# Fitting a helical minibinder to an Impact N-terminal domain

The site on this Impact N-terminal domain-containing protein, from Pinctada imbricata, poses a problem of mixed chemistry. Nonpolar side chains lie among basic residues, exposed backbone and an acidic loop, so a binder must cover greasy surface without leaving polar groups unpaired.

Target sequence: MAPRAEDVLTVDIREKDELDKMEMVNTKSLVEAGNKFKGSGMPVKCINDVRKMYKKVVSDASYAGANHNVLVYRTDEEDGFCDDSEFGAGKRLLSILRQKNVKNIAVVVSRWYGGRQIGPKRFDMMEKILFDVLNELKM

Starting 90-residue minibinder: YEEEIQILTDIYFRVENGESSNLSKQLEEEHFARLLIKIAEKLQRGGSLDEEEKEDLRGIIRHLQEEEYPNFTEQDVEDVMRIARILLNS

In silico complex, binder last:
Amino acid sequence: MAPRAEDVLTVDIREKDELDKMEMVNTKSLVEAGNKFKGSGMPVKCINDVRKMYKKVVSDASYAGANHNVLVYRTDEEDGFCDDSEFGAGKRLLSILRQKNVKNIAVVVSRWYGGRQIGPKRFDMMEKILFDVLNELKM
Amino acid sequence: YEEEIQILTDIYFRVENGESSNLSKQLEEEHFARLLIKIAEKLQRGGSLDEEEKEDLRGIIRHLQEEEYPNFTEQDVEDVMRIARILLNS
Repeated sequence: MAPRAEDVLTVDIREKDELDKMEMVNTKSLVEAGNKFKGSGMPVKCINDVRKMYKKVVSDASYAGANHNVLVYRTDEEDGFCDDSEFGAGKRLLSILRQKNVKNIAVVVSRWYGGRQIGPKRFDMMEKILFDVLNELKM
Repeated sequence: YEEEIQILTDIYFRVENGESSNLSKQLEEEHFARLLIKIAEKLQRGGSLDEEEKEDLRGIIRHLQEEEYPNFTEQDVEDVMRIARILLNS
């Protein structure tokens, strides 16, 4: 019996639905000197999940206007990060995940500029956000 | 900045559509191109660089000089750095 067109669409829809059902936790925002920080995270199985998660975050209206969306991830295939021009942030966040032996996770820490520049304190704020994401994921 | 934007757009899509065994580097390469396009379009509309954008451009140039970007050709690295310097000195 030949597959119906709806069966082919269902396979694509099921893959999309599966990813969409992998809901991210979203932290409360932290504000420091007018700078806003927010975290999003989810468990991931593979690199393809990380890529989809990152695209979902950077295209989402709730992240509109973010100046940096710092990605960090750990999977069995690869650990990595993308600073999104917040140079140094991803490496720092990844080292925390490694120290805590947290695996199979993707996290985005987003920052909106505002108020005064806060220098190195921005990394402290991003670390606080990472910990909040880990708490919400119970990881 | 139309020529510069076209060069960056071609680089962006080539990297995005290419195979890569290093997601982290691929995403950074896409970001470098995308950020320069965004800045170039801003300047084309009569805008000006803010201090954060200047730091971003300086950071991109520094990273291209110090690290490997496996999905950029040598020409891509040269083009991205040249364009980043053009924008920085606008």

The binding effects described here, like the structures behind them, are computed rather than measured. Each step mutates the binder and compares it with the baseline, the best design so far. Initially, the binder's helix 2 runs from target Ile47 and Tyr73 toward target Asp84, while helix 3 touches target Ser85, Phe87 and Tyr113.

## Step 1: Leu27Phe

Leu27Phe ranks worse and is dropped. Leucine, in helix 2, packs against target Tyr54 and Cys82; phenylalanine keeps both and also reaches target Arg51 and Leu71. The wider contact brings no benefit, perhaps because a rigid ring suits this space less well.

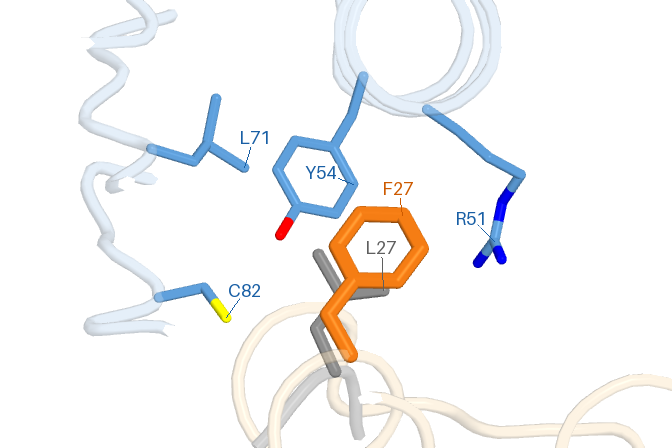
Leu27Phe beside target Arg51, Tyr54, Leu71 and Cys82, with the old side chain gray, the new one orange and target residues blue. Here and below, any dashes link polar atoms that lie close in one sampled model; the text counts only contacts that most of the models share.

## Step 2: Glu16Trp

Glu16Trp is a poorer predicted binder. The helix 1 glutamate only grazes target Lys55, whereas tryptophan packs on it and on target Leu9. Removing an acid near lysine may outweigh that packing, and binder Glu28 also loses its hydrogen bond to the target Asp83 backbone.

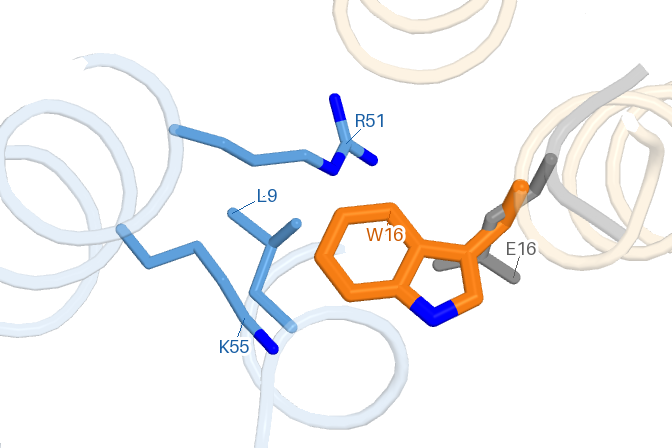
Glu16Trp with target Leu9, Arg51 and Lys55.

## Step 3: Glu16Gly and Leu23Glu

With Glu16Gly and Leu23Glu together, predicted binding is weaker. Leu23, in helix 2, packs on target Ile47, Val50, Arg51 and Tyr73; glutamate instead rests on target Ile47 and Glu78 and forms a salt bridge with Arg51. Glycine removes the acid at position 16 and tends to destabilize helices, so either mutation could be responsible.

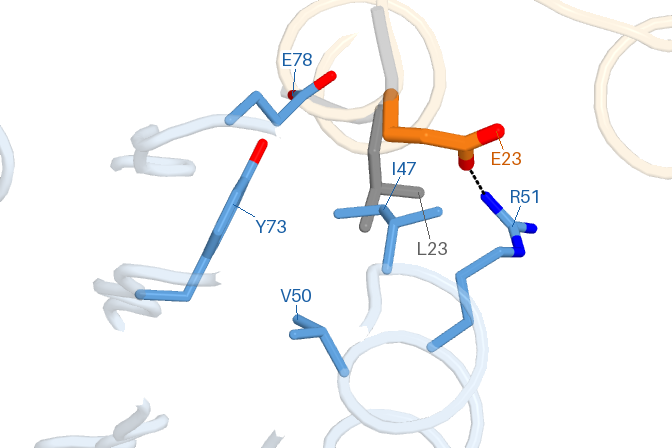
Leu23Glu with target Ile47, Val50, Arg51, Tyr73 and Glu78.

## Step 4: Thr9Val and His31Gln

Thr9Val with His31Gln ranks far better and becomes the baseline. Thr9, in helix 1, has no lasting contact, but the similarly shaped, nonpolar valine packs on target Pro3, Arg4 and Ala5. Binder Gln6 and Phe13 also engage this N-terminal segment. In helix 2, glutamine preserves histidine's hydrogen bonds to target Asp84 and Ser85. The contacts suggest that helix 1 supplies the gain, although neither mutation is tested alone.

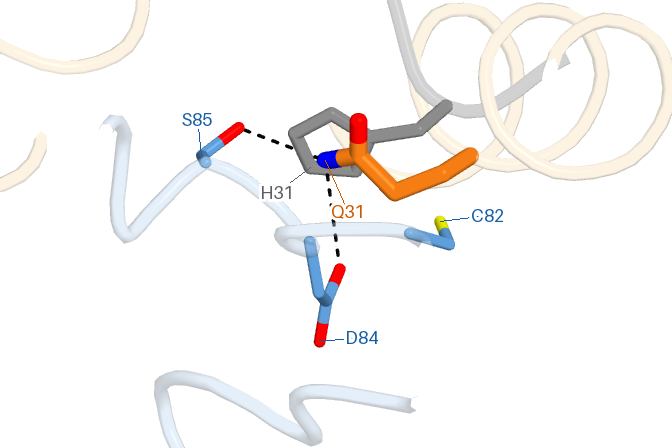
His31Gln with target Cys82, Asp84 and Ser85.

## Step 5: Gly47Glu

Gly47Glu is strongly disfavored by the calculation. This loop glycine has no steady target contact, yet the mutant cannot be placed reliably on the target. Contacts do not explain this; the loop may need backbone angles that glycine adopts most easily.

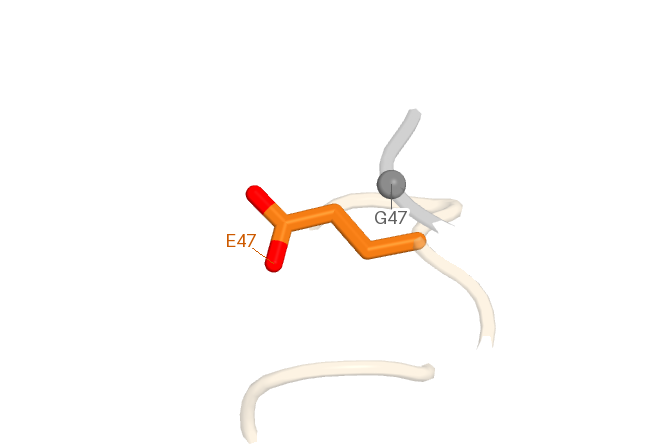
Gly47Glu laid onto the baseline's pose, with no target residue near enough to draw.

## Step 6: Gln6Arg

Gln6Arg ranks about the same, so glutamine stays. Its hydrogen bond from helix 1 to the target Pro3 backbone disappears, and arginine finds no lasting partner. That bond appears dispensable.

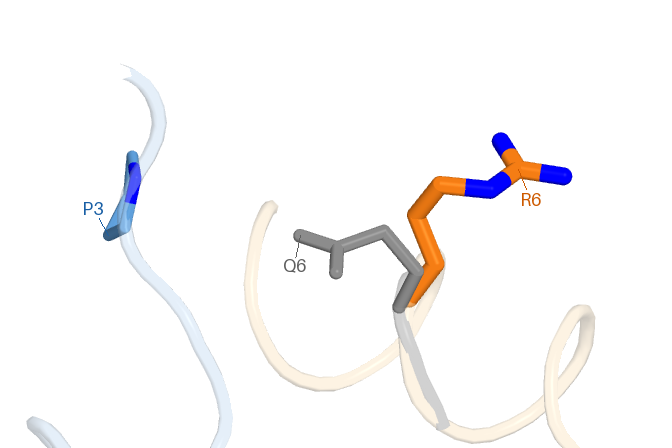
Gln6Arg with target Pro3.

## Step 7: Asp10Ile

Asp10Ile is expected to be a much weaker binder. The helix 1 aspartate only brushes target Pro3, but with isoleucine the binding arrangement becomes uncertain. So light a contact leaves the size of the loss unexplained.

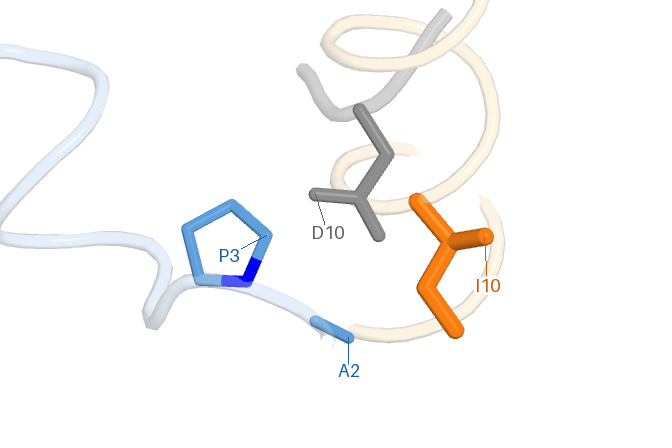
Asp10Ile with target Ala2 and Pro3.

## Step 8: Ile60Glu

Ile60Glu ranks far worse. Isoleucine, in helix 3, lightly touches target Ser85 and Phe87; glutamate packs on both and hydrogen-bonds to the serine. However, the binder shifts, and its Val9 loses target Pro3 and Arg4. An added charge beside an acidic loop may cost more than the hydrogen bonds return.

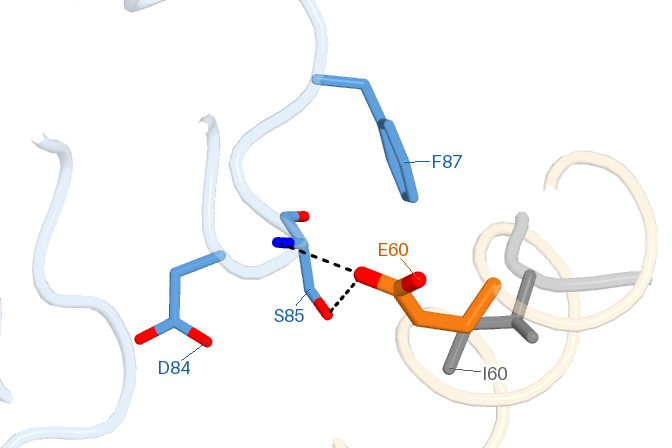
Ile60Glu with target Asp84, Ser85 and Phe87.

## Step 9: Ser24Lys

Predicted binding is much weaker with Ser24Lys. This helix 2 serine hydrogen-bonds through its backbone to target Tyr73 and Glu78, and also bonds to the target Phe81 backbone. Lysine yields no dependable model of the complex, plausibly because it is too long for such a close approach.

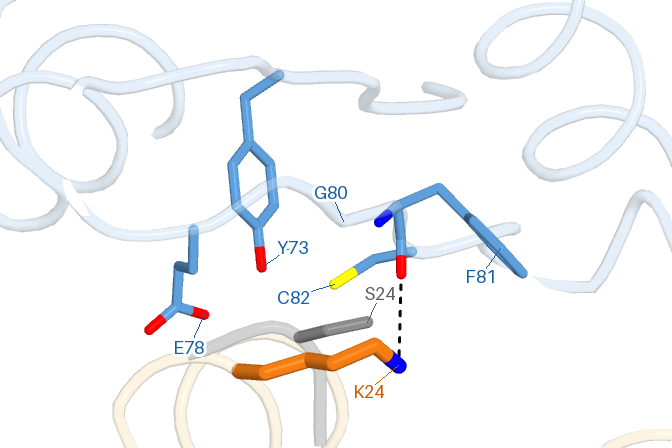
Ser24Lys with target Tyr73, Glu78, Gly80, Phe81 and Cys82.

## Step 10: Gln26Tyr

Gln26Tyr leaves predicted binding essentially unchanged and is not kept. Both side chains hydrogen-bond from helix 2 to target Arg51. Tyrosine also packs on the arginine, but contacts elsewhere are both gained and lost, with no net advantage.

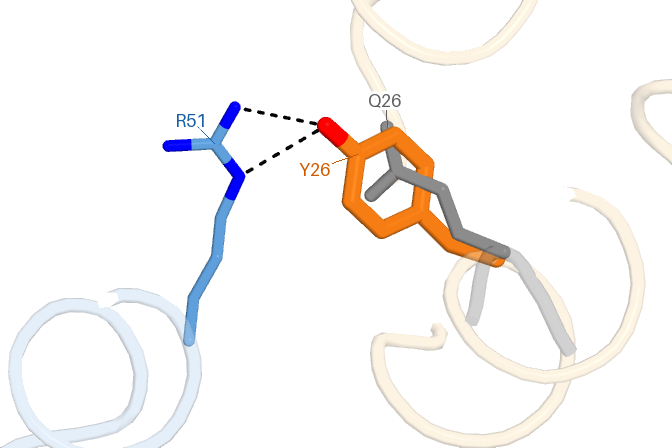
Gln26Tyr with target Arg51.

## Step 11: Glu16Leu and Leu27Phe

Glu16Leu with Leu27Phe is a far poorer predicted binder. In the present baseline, Glu16 forms a salt bridge with target Lys55, which leucine cannot make, and Leu27 still packs on target Tyr54 and Cys82. The mutant has no trustworthy placement. Phenylalanine was unfavorable alone in step 1, so the lost charge cannot be assigned all the blame.

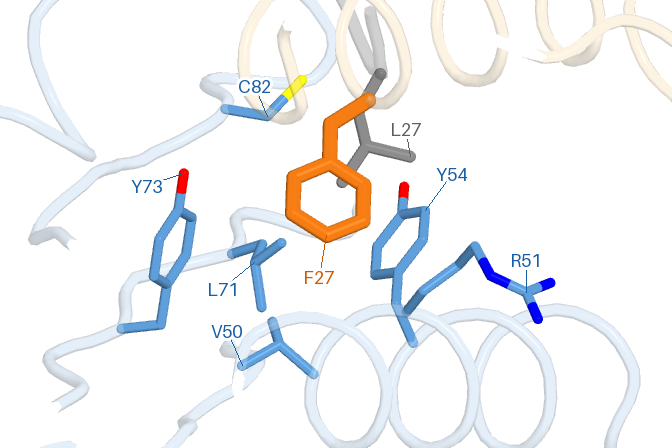
Leu27Phe with target Val50, Arg51, Tyr54, Leu71, Tyr73 and Cys82.

## Step 12: Ser24Ile

Ser24Ile ranks worse. Isoleucine packs on target Gly80 but loses serine's hydrogen bonds to target Tyr73, Glu78 and Phe81. Taken with lysine, this suggests that the position needs a small residue able to bond to the target's strand.

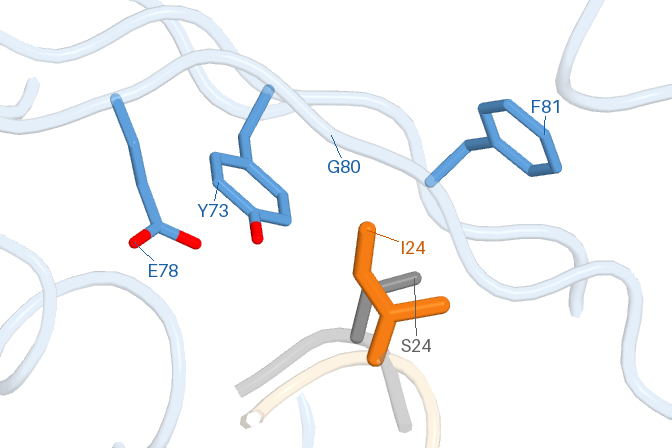
Ser24Ile with target Tyr73, Glu78, Gly80 and Phe81.

## Step 13: Glu30Arg and Asp56Arg

The calculation strongly disfavors Glu30Arg with Asp56Arg. Position 30, in helix 2, has no steady contact before or after. In helix 3, Arg56 keeps aspartate's packing on target Ser85 and adds a hydrogen bond to the target Asn67 backbone. The binder moves, however, and helix 1 loses contacts with target Pro3 and Arg4. Either charge reversal might cause the displacement.

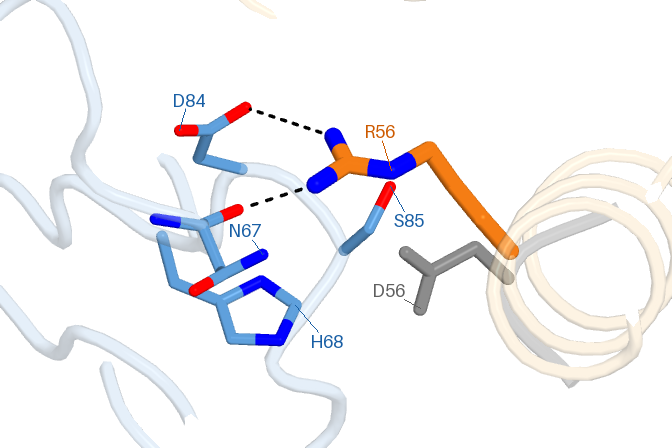
Asp56Arg with target Asn67, His68, Asp84 and Ser85.

## Step 14: Gln31Met

Gln31Met ranks level with the baseline, which keeps glutamine. Methionine packs on target Asp84 and Ser85 without hydrogen-bonding to them, implying that packing can stand in for those bonds.

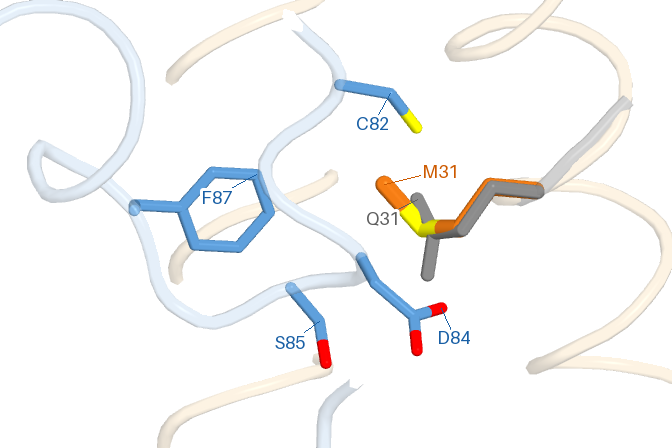
Gln31Met with target Cys82, Asp84, Ser85 and Phe87.

## Step 15: Glu41Leu

With Glu41Leu, predicted binding is much stronger, and the mutation is carried forward. The helix 2 glutamate skims target Ala5, and leucine only skims Ala5 and Leu9. Elsewhere, binder Val9 gains target Val8, and binder Glu28 regains its bond to the target Asp83 backbone. Direct contact hardly explains so large a gain; removing a charge beside nonpolar surface, or steadying the binder's helices, may contribute.

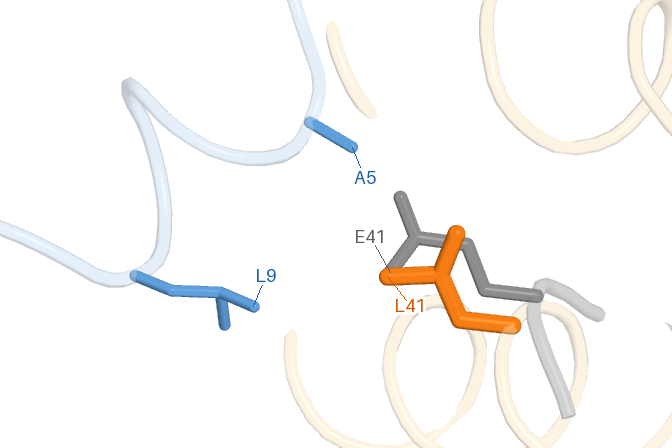
Glu41Leu with target Ala5 and Leu9.

## Step 16: Gln6Arg and Glu52Asp

Gln6Arg with Glu52Asp ranks about the same and is set aside. Arginine again loses the bond to target Pro3. In helix 3, the shorter aspartate gives up glutamate's salt bridge with target Arg111, keeps its packing on target Tyr113 and hydrogen-bonds to target Gln117. One polar contact may offset the other.

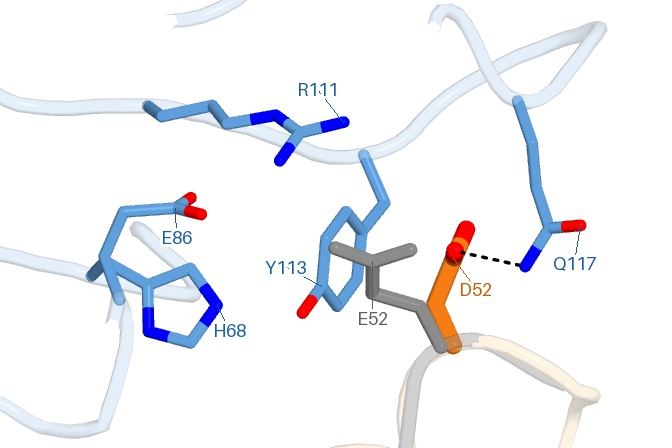
Glu52Asp with target His68, Glu86, Arg111, Tyr113 and Gln117.

## Step 17: Leu23Pro

Leu23Pro is a better predicted binder and becomes the baseline. Proline keeps target Ile47 and packs on target Glu78, but gives up leucine's packing on target Val50, Arg51 and Tyr73 and its backbone bond to Glu78. Meanwhile, binder Ser24 gains a hydrogen bond to target Tyr73, and binder Glu30 forms a salt bridge with target Arg51. A compact residue near the start of helix 2 may let its neighbors seat better.

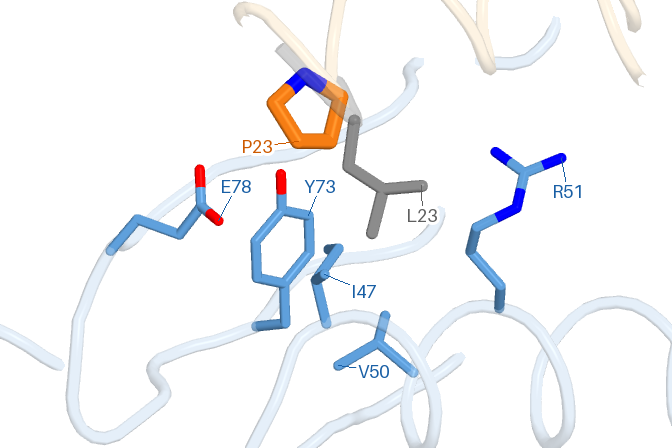
Leu23Pro with target Ile47, Val50, Arg51, Tyr73 and Glu78.

## Step 18: Pro23Asn

Pro23Asn is expected to bind about as well, so proline remains. Asparagine packs on the same target residues, Ile47 and Glu78, and hydrogen-bonds to the latter. Compactness, rather than proline's ring, therefore seems the useful property.

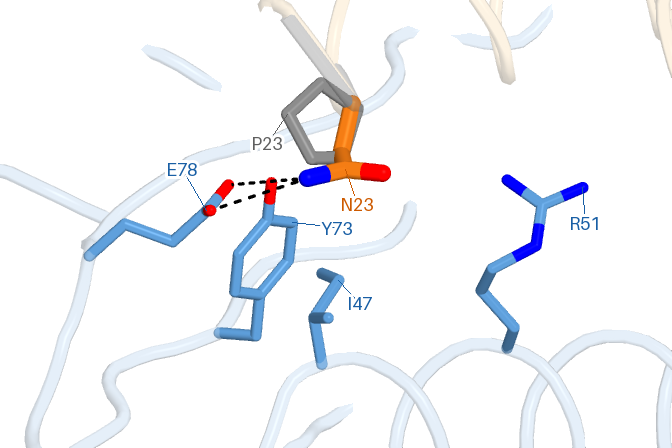
Pro23Asn with target Ile47, Arg51, Tyr73 and Glu78.

## Step 19: Phe13Leu

Phe13Leu makes little difference to predicted binding and is not adopted. The helix 1 phenylalanine covers target Pro3, Asp7 and Val8, while leucine reaches only Pro3. The ring's extra reach appears to add little.

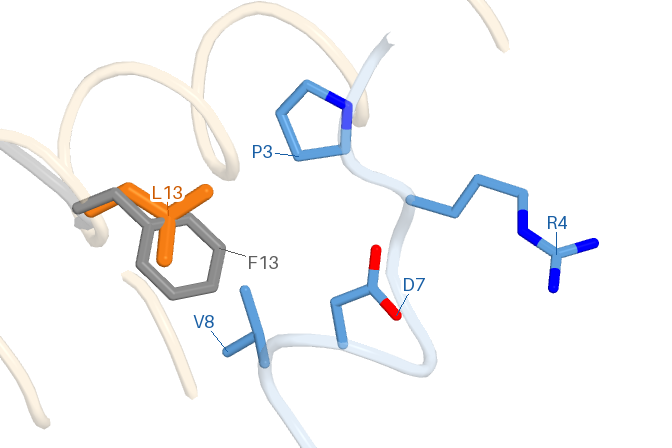
Phe13Leu with target Pro3, Arg4, Asp7 and Val8.

## The final design and what the target favors

The best design, from step 17, carries Thr9Val, Leu23Pro, His31Gln and Glu41Leu. It ranks far better than the start, and its interface is predicted with confidence.

Final sequence: YEEEIQILVDIYFRVENGESSNPSKQLEEEQFARLLIKIALKLQRGGSLDEEEKEDLRGIIRHLQEEEYPNFTEQDVEDVMRIARILLNS

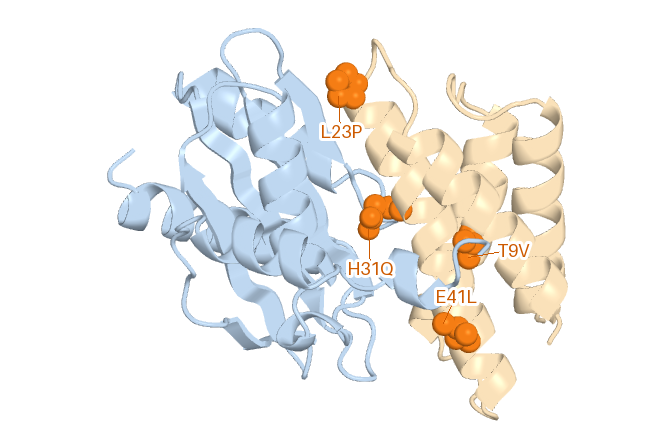
The final complex, with the target pale blue, the binder pale orange and side chains that differ from the start as orange spheres.

The predictions favor nonpolar cover for the target's N-terminal segment, with valine at binder position 9, phenylalanine or leucine at 13, and leucine nearby at 41. Binder Glu16 complements target Lys55, and every variant replacing it ranks worse, though only tryptophan is tested alone.

Along helix 2, they favor a compact, uncharged residue at 23, serine at 24 against target Tyr73 and Phe81, and leucine at 27 against target Tyr54 and Cys82. Glutamine and methionine serve equally at 31, beside target Asp84. Helix 3 completes the modelled interface, with an acid at 52 against target Tyr113 and binder His63 on target Phe87.

The calculation argues against bulk at binder position 24, phenylalanine at 27, glutamate at 60 and paired arginines at 30 and 56. It also favors leaving binder Asp10 and Gly47 in place, although they make little or no contact with the target.